The target is Ly6/PLAUR domain-containing protein 6 from zebrafish (Danio rerio): VQSRDFTEKDIIFLHPSTTPYPGGFKCFTCEDAPDNYECNRWAPDLYCPRESRYCYTHHKMSWDGNTVSVTKRCVPLEDCLQTGCSDIDHEGNRVCTACCEGNICNLPLPRNETDAIFSTTSPINRS

The starting antibody Fv, with heavy (HC) and light (LC) chains each numbered sequentially: VH: QITLKESGPTLVKPTQTLTLTCTFSGFSLDDDGVEVSWIRQPPGKALEWLALIYYDDDTKNNPSLKSRLTVTKDTSKNQVVLTMTNMDPVDTATYYCARSLRSRYFDYWGQGTLVTVSS VL: DIQMTQSPSSLSTSVGDRVTITCRASQGIYNALAWYQQKPGKAPKLLIYEASSLQSGVASRFSGSGSGTDFTFTISSLQPEDVATYFCQQYHKYPLTFGQGTKLEIK

Co-folded model of the target and the binder:
Amino acid sequence: VQSRDFTEKDIIFLHPSTTPYPGGFKCFTCEDAPDNYECNRWAPDLYCPRESRYCYTHHKMSWDGNTVSVTKRCVPLEDCLQTGCSDIDHEGNRVCTACCEGNICNLPLPRNETDAIFSTTSPINRS
Amino acid sequence: QITLKESGPTLVKPTQTLTLTCTFSGFSLDDDGVEVSWIRQPPGKALEWLALIYYDDDTKNNPSLKSRLTVTKDTSKNQVVLTMTNMDPVDTATYYCARSLRSRYFDYWGQGTLVTVSS
Amino acid sequence: DIQMTQSPSSLSTSVGDRVTITCRASQGIYNALAWYQQKPGKAPKLLIYEASSLQSGVASRFSGSGSGTDFTFTISSLQPEDVATYFCQQYHKYPLTFGQGTKLEIK
């Protein structure tokens, strides 16, 4: 099955006057989508809950690097402290997890330790 | 003013192919995030979402009807066309087209057209 | 598929009464829920989106609340023109699905 990536016309437009609370933002969200296109293309246009500060991506891959599933969410800081990649079985299947700060910032998939990171525009203070 | 209107046959025989056209005004499928869906309602029953088409001809179909449905569009004519094959009496319903933004709740609906499937 | 279950199936009450209709999703849908009013022979009309946001031009006696799996639709003071069937709809996951409806009548 062929898939295609998200285009510029698919970007959700945000306007401050329509934001339900100050600093409101959106993430791409999906649960167990078969690839990045299905996740981003069909994600509902919803503001994240007030408690969330980041966009999250969970990318499961087969041993040959093909995408098996994609999950994207709005999350708080606590869910972003363990970004990175890990193997999930002896067949070479793996999961990469990334977080980012910014409106709809989680468009791309993390594929390796270089991009499975916690990207922010501000320094993170541990507490 | 945003409007949608369904047109097509009101009586179809079993096994025939249904073609319905949704003609709309007041918006374009080229507008950011605008989508048109087909939704049906059998008499006295719940609404059933059938399919959705986006500005770039990409579509999402209800998997329960996936092989029977084709949705196409003509942006220059402000039209979306539903084709549904192998009609059966259980497909008797009022068929609506409706507009949504990317959030996929439907803010504008056509008046609907009743399609009866019988010998 | 996410099933949407409404309660009650039908309701008969008096003008001025408070009406409450519930909608339950078979799995969490955050606040991705809309409420519609449908009068006989007419297309549905959007009343509420995002579980609690009132659509422009809709009377303030209509309201919604809830998140996750349990949602409530309320008419604060029933008017004669509110006789209709009311449906919920989830838009969190495909296929988009609707509740079976609640038929509201006046005694």

Nothing here is measured in the laboratory; all structures and changes in binding are computed predictions.

The first step puts lysine in place of HC Tyr55, in CDR-H2 of the starting design, which has no reliable pose from which to read contacts. Predicted binding is essentially unchanged. The lysine variant does not settle on the target either, and the starting design remains the reference, the best design so far and the one on which the next step builds.

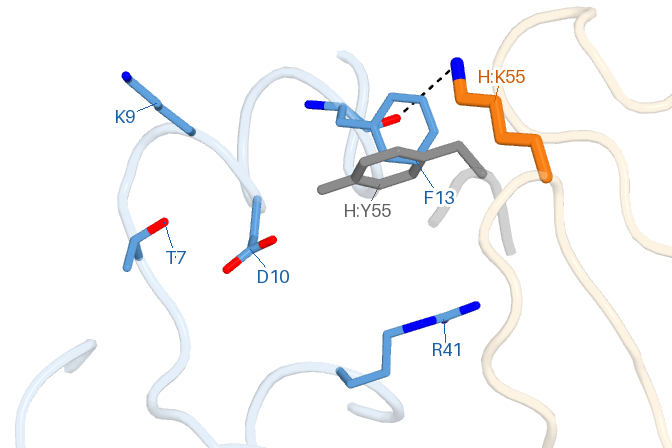
Lysine (orange) in place of HC Tyr55 (gray), with target Lys9, Asp10, Phe13 and Arg41 in blue. Dashes in these pictures mark polar contacts in a single prediction; the text goes by what most predictions agree on, which may be fewer bonds.

Next come histidine in place of HC Arg102 (CDR-H3) and aspartate in place of LC Tyr30 (CDR-L1), neither position having defined contacts. Computed binding goes down, and both are dropped. The pose is still uncertain, so the loss cannot be traced to a contact or to either substitution.

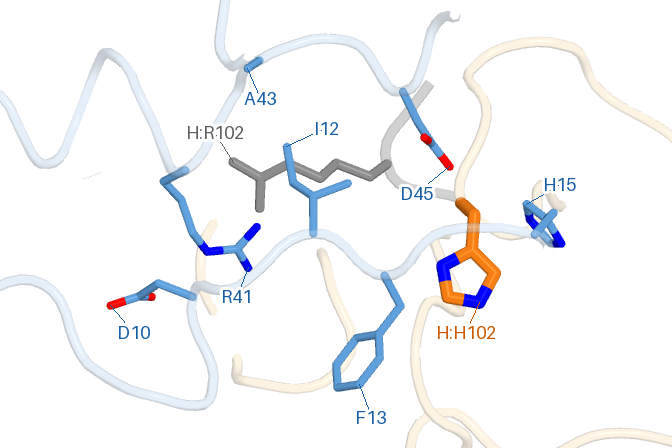
Histidine in place of HC Arg102, with target Asp10, Phe13, Arg41 and Asp45.

Phenylalanine in place of HC Tyr55 is paired with tyrosine in place of HC Ser103 (CDR-H3), again with no known partners for the old residues. The predicted effect is negative, and the reference stands. No dependable pose emerges to explain the result.

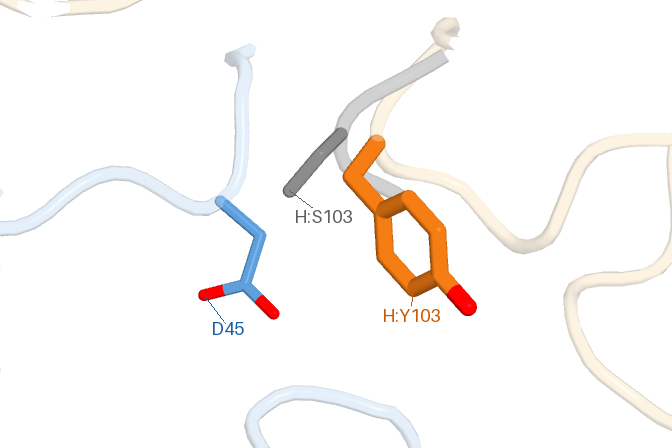
Tyrosine in place of HC Ser103, with target Asp45.

The next step tries histidine in place of HC Tyr55, whose contacts remain undefined. Predicted binding is improved, and this design becomes the reference. The antibody now adopts a defined pose, with HC His55 against target Ile12. A compact ring may fit here better than the longer tyrosine or a flexible, charged lysine.

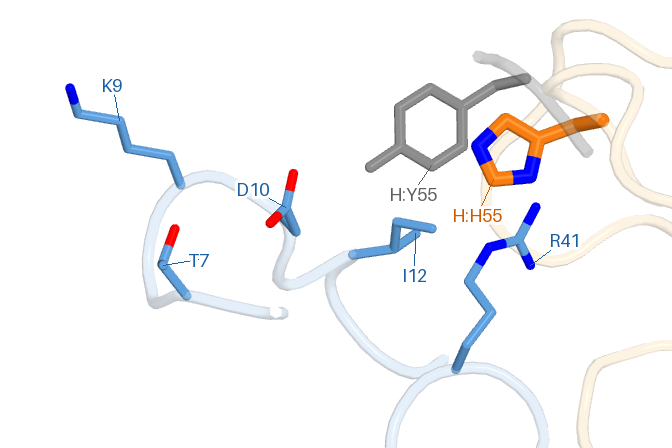
Histidine in place of HC Tyr55, with target Lys9, Asp10 and Ile12.

Phenylalanine then goes in place of HC His55, which rests on target Ile12. Computed binding hardly moves, so histidine stays. Phenylalanine keeps that contact while the pose shifts: HC Tyr54 meets target Phe13, HC Arg102 forms a salt bridge with target Asp45, and LC Tyr30 reaches target Arg73. Either ring seems acceptable, which suggests that tyrosine's hydroxyl is a drawback at this position.

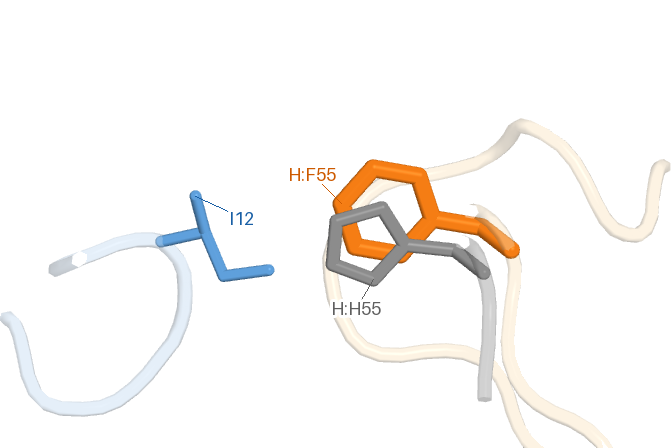
Phenylalanine in place of HC His55, with target Ile12.

The light chain receives threonine in place of LC Asn31 (CDR-L1) and leucine in place of LC His92 (CDR-L3). The asparagine only grazes target Leu46 and Tyr47, and the histidine target Pro44. The pair is predicted to stabilize the complex and is carried forward. LC Leu92 sits against target Pro44, while LC Thr31 just brushes target Leu46. LC Tyr30 trades target Pro49 for Thr29 and Arg73, and LC Glu50 gains target Leu46. Nonpolar packing on the proline ring is a plausible cause, although neither substitution is tested alone.

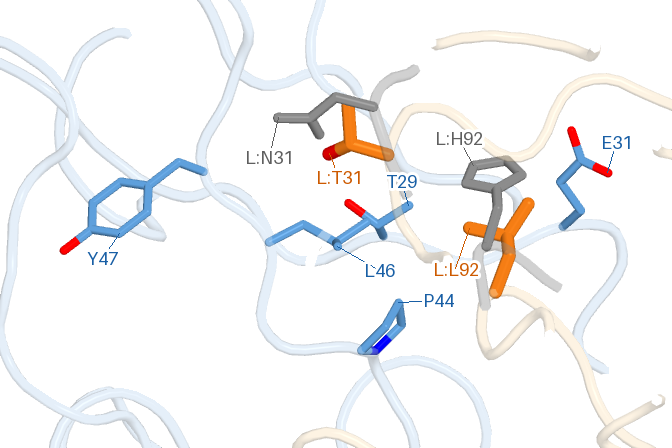
Leucine in place of LC His92 and threonine in place of LC Asn31, with target Pro44, Leu46 and Tyr47.

Valine goes in place of both HC Asp32 (CDR-H1), which has no steady partner, and HC Arg102, which lies against target Asp10 and hydrogen-bonds to its backbone. Predicted binding is slightly reduced, and neither is kept. HC Val32 contacts target Ile12 and Phe13, and HC Val102 contacts target Leu14 and Pro16. Among other rearrangements, HC Asp58 loses its hydrogen bond to target Tyr37. The added hydrophobic contact may not quite repay the polar bonds given up.

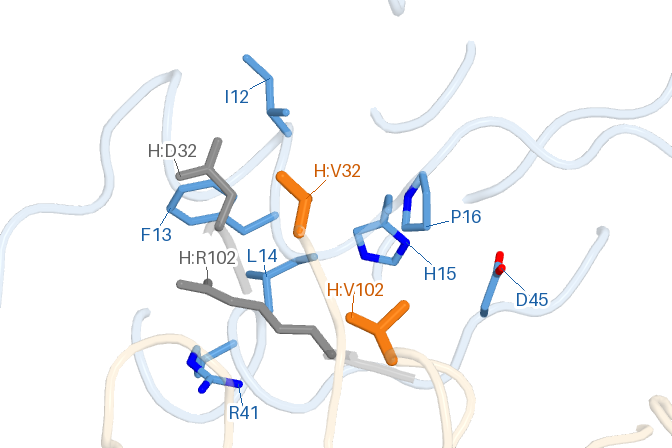
Valine in place of both HC Asp32 and HC Arg102, with target Ile12, Phe13, Leu14 and Pro16.

Asparagine is tried in place of HC Glu35, a CDR-H1 residue in only marginal contact with target Arg41 and Trp42. Computed binding goes down sharply, and the substitution is discarded. The variant no longer has a reliable pose. Asparagine is shorter and neutral, so the glutamate's reach and negative charge near target Arg41 probably matter more than its light contact suggests.

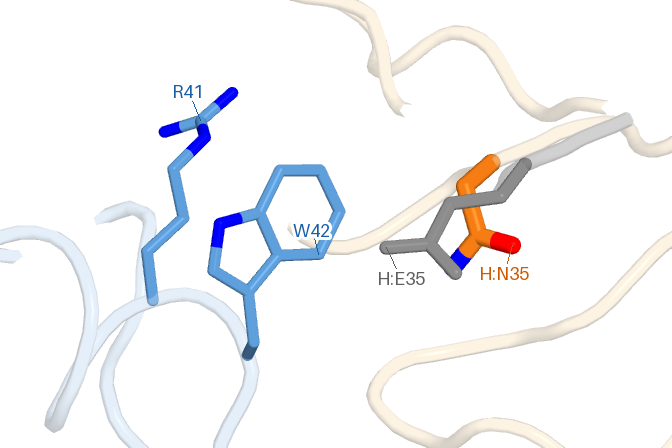
Asparagine in place of HC Glu35, with target Arg41 and Trp42.

In CDR-L1, leucine goes in place of LC Ala32, which touches target Leu46. This is predicted to destabilize the complex, so alanine stays. Leucine reaches both target Pro44 and Leu46, but the pose moves. HC Asp58 loses a salt bridge to target Arg41 and its contact with Trp42, while HC Asp32 pairs with target Arg4 but also nears the like-charged Asp10. The extra bulk probably pushes the antibody out of a better arrangement.

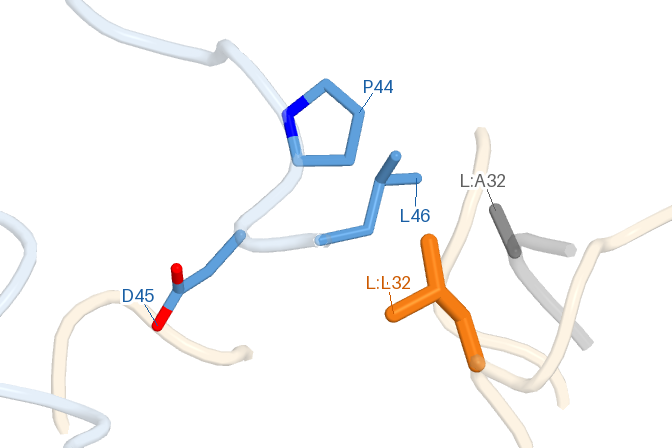
Leucine in place of LC Ala32, with target Pro44, Asp45 and Leu46.

The following step puts valine in place of HC Arg104, a CDR-H3 residue that leans on target Trp42 with its charge close to target Arg41. The predicted effect is positive, and the variant becomes the reference. Valine makes no steady target contact in this model, and LC Tyr91 loses touch with target Leu46. The gain most likely comes from removing repulsion between the two arginines.

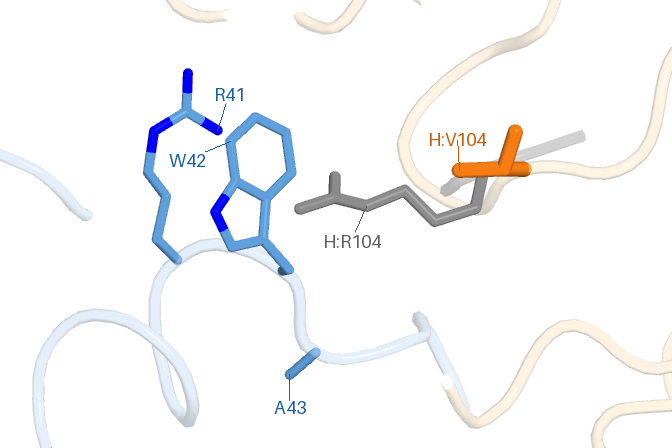
Valine in place of HC Arg104, with target Arg41, Trp42 and Ala43.

Next door, proline goes in place of HC Ser103, which hydrogen-bonds to the backbone of target Asp45. Predicted binding is reduced, and serine is retained. Proline touches the same aspartate without the bond; despite some new heavy-chain contacts, LC Tyr30 loses target Thr29 and Arg73, and LC Glu50 loses target Leu46. Proline has neither a hydroxyl nor a backbone NH to donate, and it may also constrain the loop unfavorably.

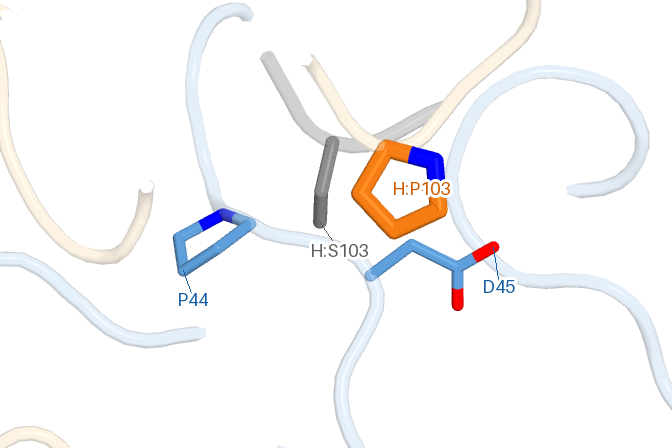
Proline in place of HC Ser103, with target Pro44 and Asp45.

In CDR-H2, glutamate is tried in place of HC Asp58, which hydrogen-bonds to target Tyr37. Computed binding goes up, and the substitution joins the reference. Glutamate keeps the bond, lies against target Tyr37 and Trp42, and forms a salt bridge with target Arg41. The extra methylene seems to let it engage these helix residues together, outweighing its closeness to the like-charged target Glu38.

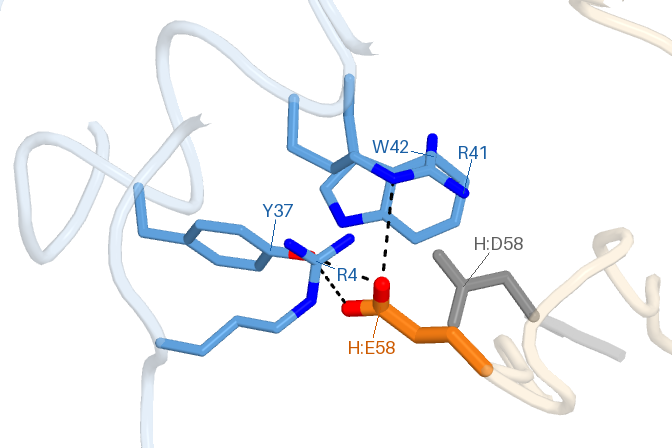
Glutamate in place of HC Asp58, with target Tyr37, Arg41 and Trp42.

Phenylalanine goes in place of LC Tyr94, a CDR-L3 residue resting on target Trp42. The change is predicted to stabilize the complex and is kept. The ring holds the same contact, while HC Asp32 picks up target Phe13 and HC Arg102 target Leu14. Removing the hydroxyl may spare the cost of burying a polar group, though the local contacts do not establish this.

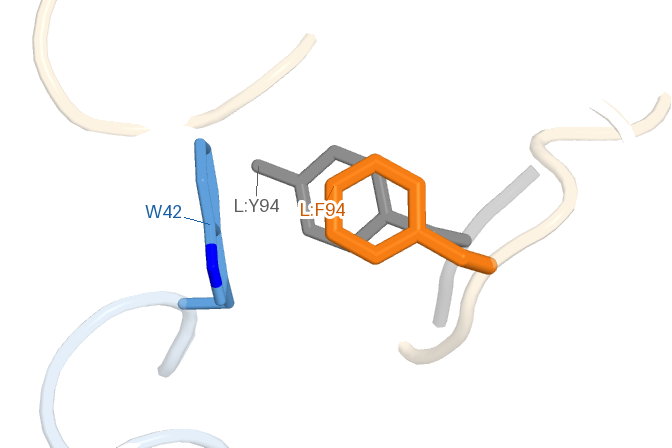
Phenylalanine in place of LC Tyr94, with target Trp42.

In CDR-L2, valine is tried in place of LC Glu50, which lies along target Leu46 and hydrogen-bonds to the backbone of target Tyr47. The predicted effect is negative, leaving the reference as it is. Valine keeps the leucine contact but cannot make the bond, and the heavy-chain contacts rearrange, with HC Glu58 losing its bond to target Tyr37. The glutamate's polar tip probably helps hold the antibody in register.

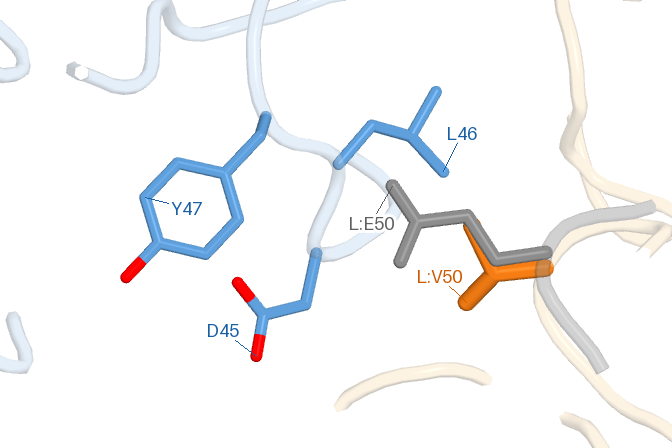
Valine in place of LC Glu50, with target Leu46 and Tyr47.

Methionine then goes in place of LC Leu92, which covers target Pro44. Predicted binding is about the same, and leucine stays. Methionine keeps the proline contact and extends to target Thr29 and Cys30. The wider contact may be offset by the cost of ordering a more flexible side chain.

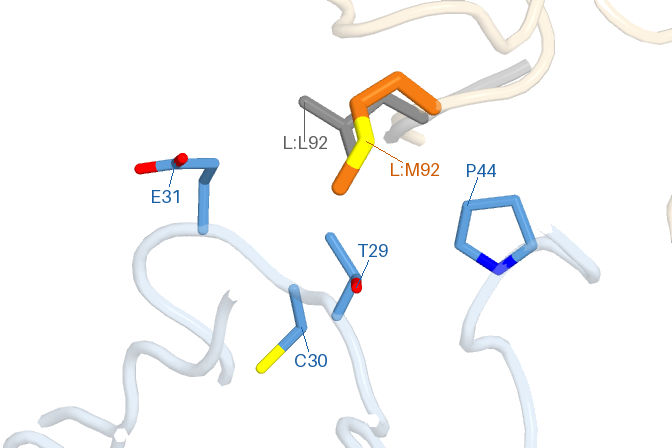
Methionine in place of LC Leu92, with target Thr29, Cys30 and Pro44.

Threonine is tried in place of LC Tyr30, which spans target Thr29, Glu31 and Arg73 and hydrogen-bonds to that glutamate. Computed binding goes down, so tyrosine is retained. Threonine merely skims target Leu46, and HC Glu58 parts from target Tyr37. The short side chain apparently cannot reach the patch the ring covers, and new heavy-chain bonds to target Arg4 and Lys9 do not seem to compensate.

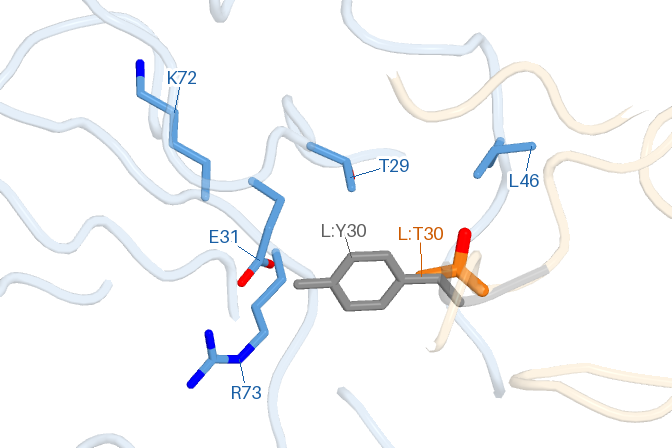
Threonine in place of LC Tyr30, with target Thr29, Glu31, Leu46 and Arg73.

Methionine goes in place of HC Asp32, which now touches target Phe13. The predicted effect is roughly neutral, and aspartate stays. Methionine contacts target Lys9 as well as Phe13, and HC Asp30 and His55 also meet that lysine, but HC Glu58 no longer packs against target Tyr37. The gains and losses appear to cancel.

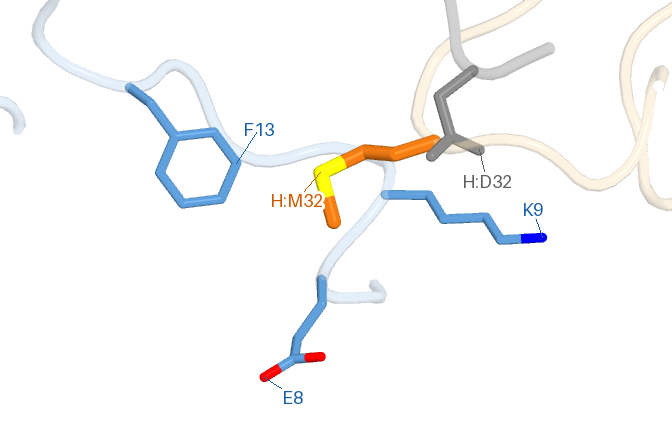
Methionine in place of HC Asp32, with target Lys9 and Phe13.

The best design overall carries HC His55, Glu58 and Val104 with LC Thr31, Leu92 and Phe94. Its predicted binding is greatly improved over the start, and its interface is modelled with confidence.

Its sequences: VH: QITLKESGPTLVKPTQTLTLTCTFSGFSLDDDGVEVSWIRQPPGKALEWLALIYHDDETKNNPSLKSRLTVTKDTSKNQVVLTMTNMDPVDTATYYCARSLRSVYFDYWGQGTLVTVSS VL: DIQMTQSPSSLSTSVGDRVTITCRASQGIYTALAWYQQKPGKAPKLLIYEASSLQSGVASRFSGSGSGTDFTFTISSLQPEDVATYFCQQYLKFPLTFGQGTKLEIK

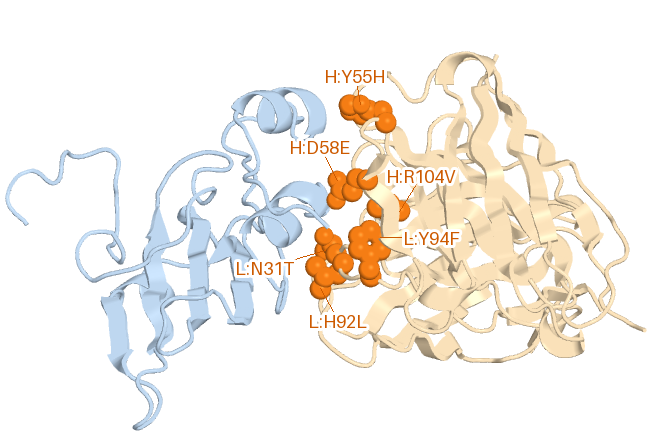
The final complex, with the target in pale blue, the antibody in pale orange and the side chains that differ from the start as orange spheres.

The predictions favor a binder that surrounds target Arg41 and Trp42 with acidic and nonpolar side chains. HC Glu35 and Glu58 form salt bridges with the arginine, and HC Tyr54 lies against it. LC Phe94, HC Leu52 and, in the final model, HC Val104 meet the tryptophan, while HC Lys60 pairs with nearby target Glu38.

Along the target loop from Pro44 to Tyr47, they favor leucine or methionine at LC position 92, a small residue at LC position 32, and hydrogen bonds to the target backbone from HC Ser103 and LC Glu50. A long aromatic side chain, LC Tyr30, suits the patch of target Thr29, Glu31 and Arg73. Histidine or phenylalanine serves at HC position 55, although the histidine has no steady contact in the final model.

The predictions argue against positive charge at HC position 104, giving up the glutamate at HC position 35, bulk at LC position 32, shortening LC Tyr30, and trading bonds to the target backbone for nonpolar contact. Extra packing on the target stretch from Lys9 to Pro16 is not enough on its own to raise computed binding.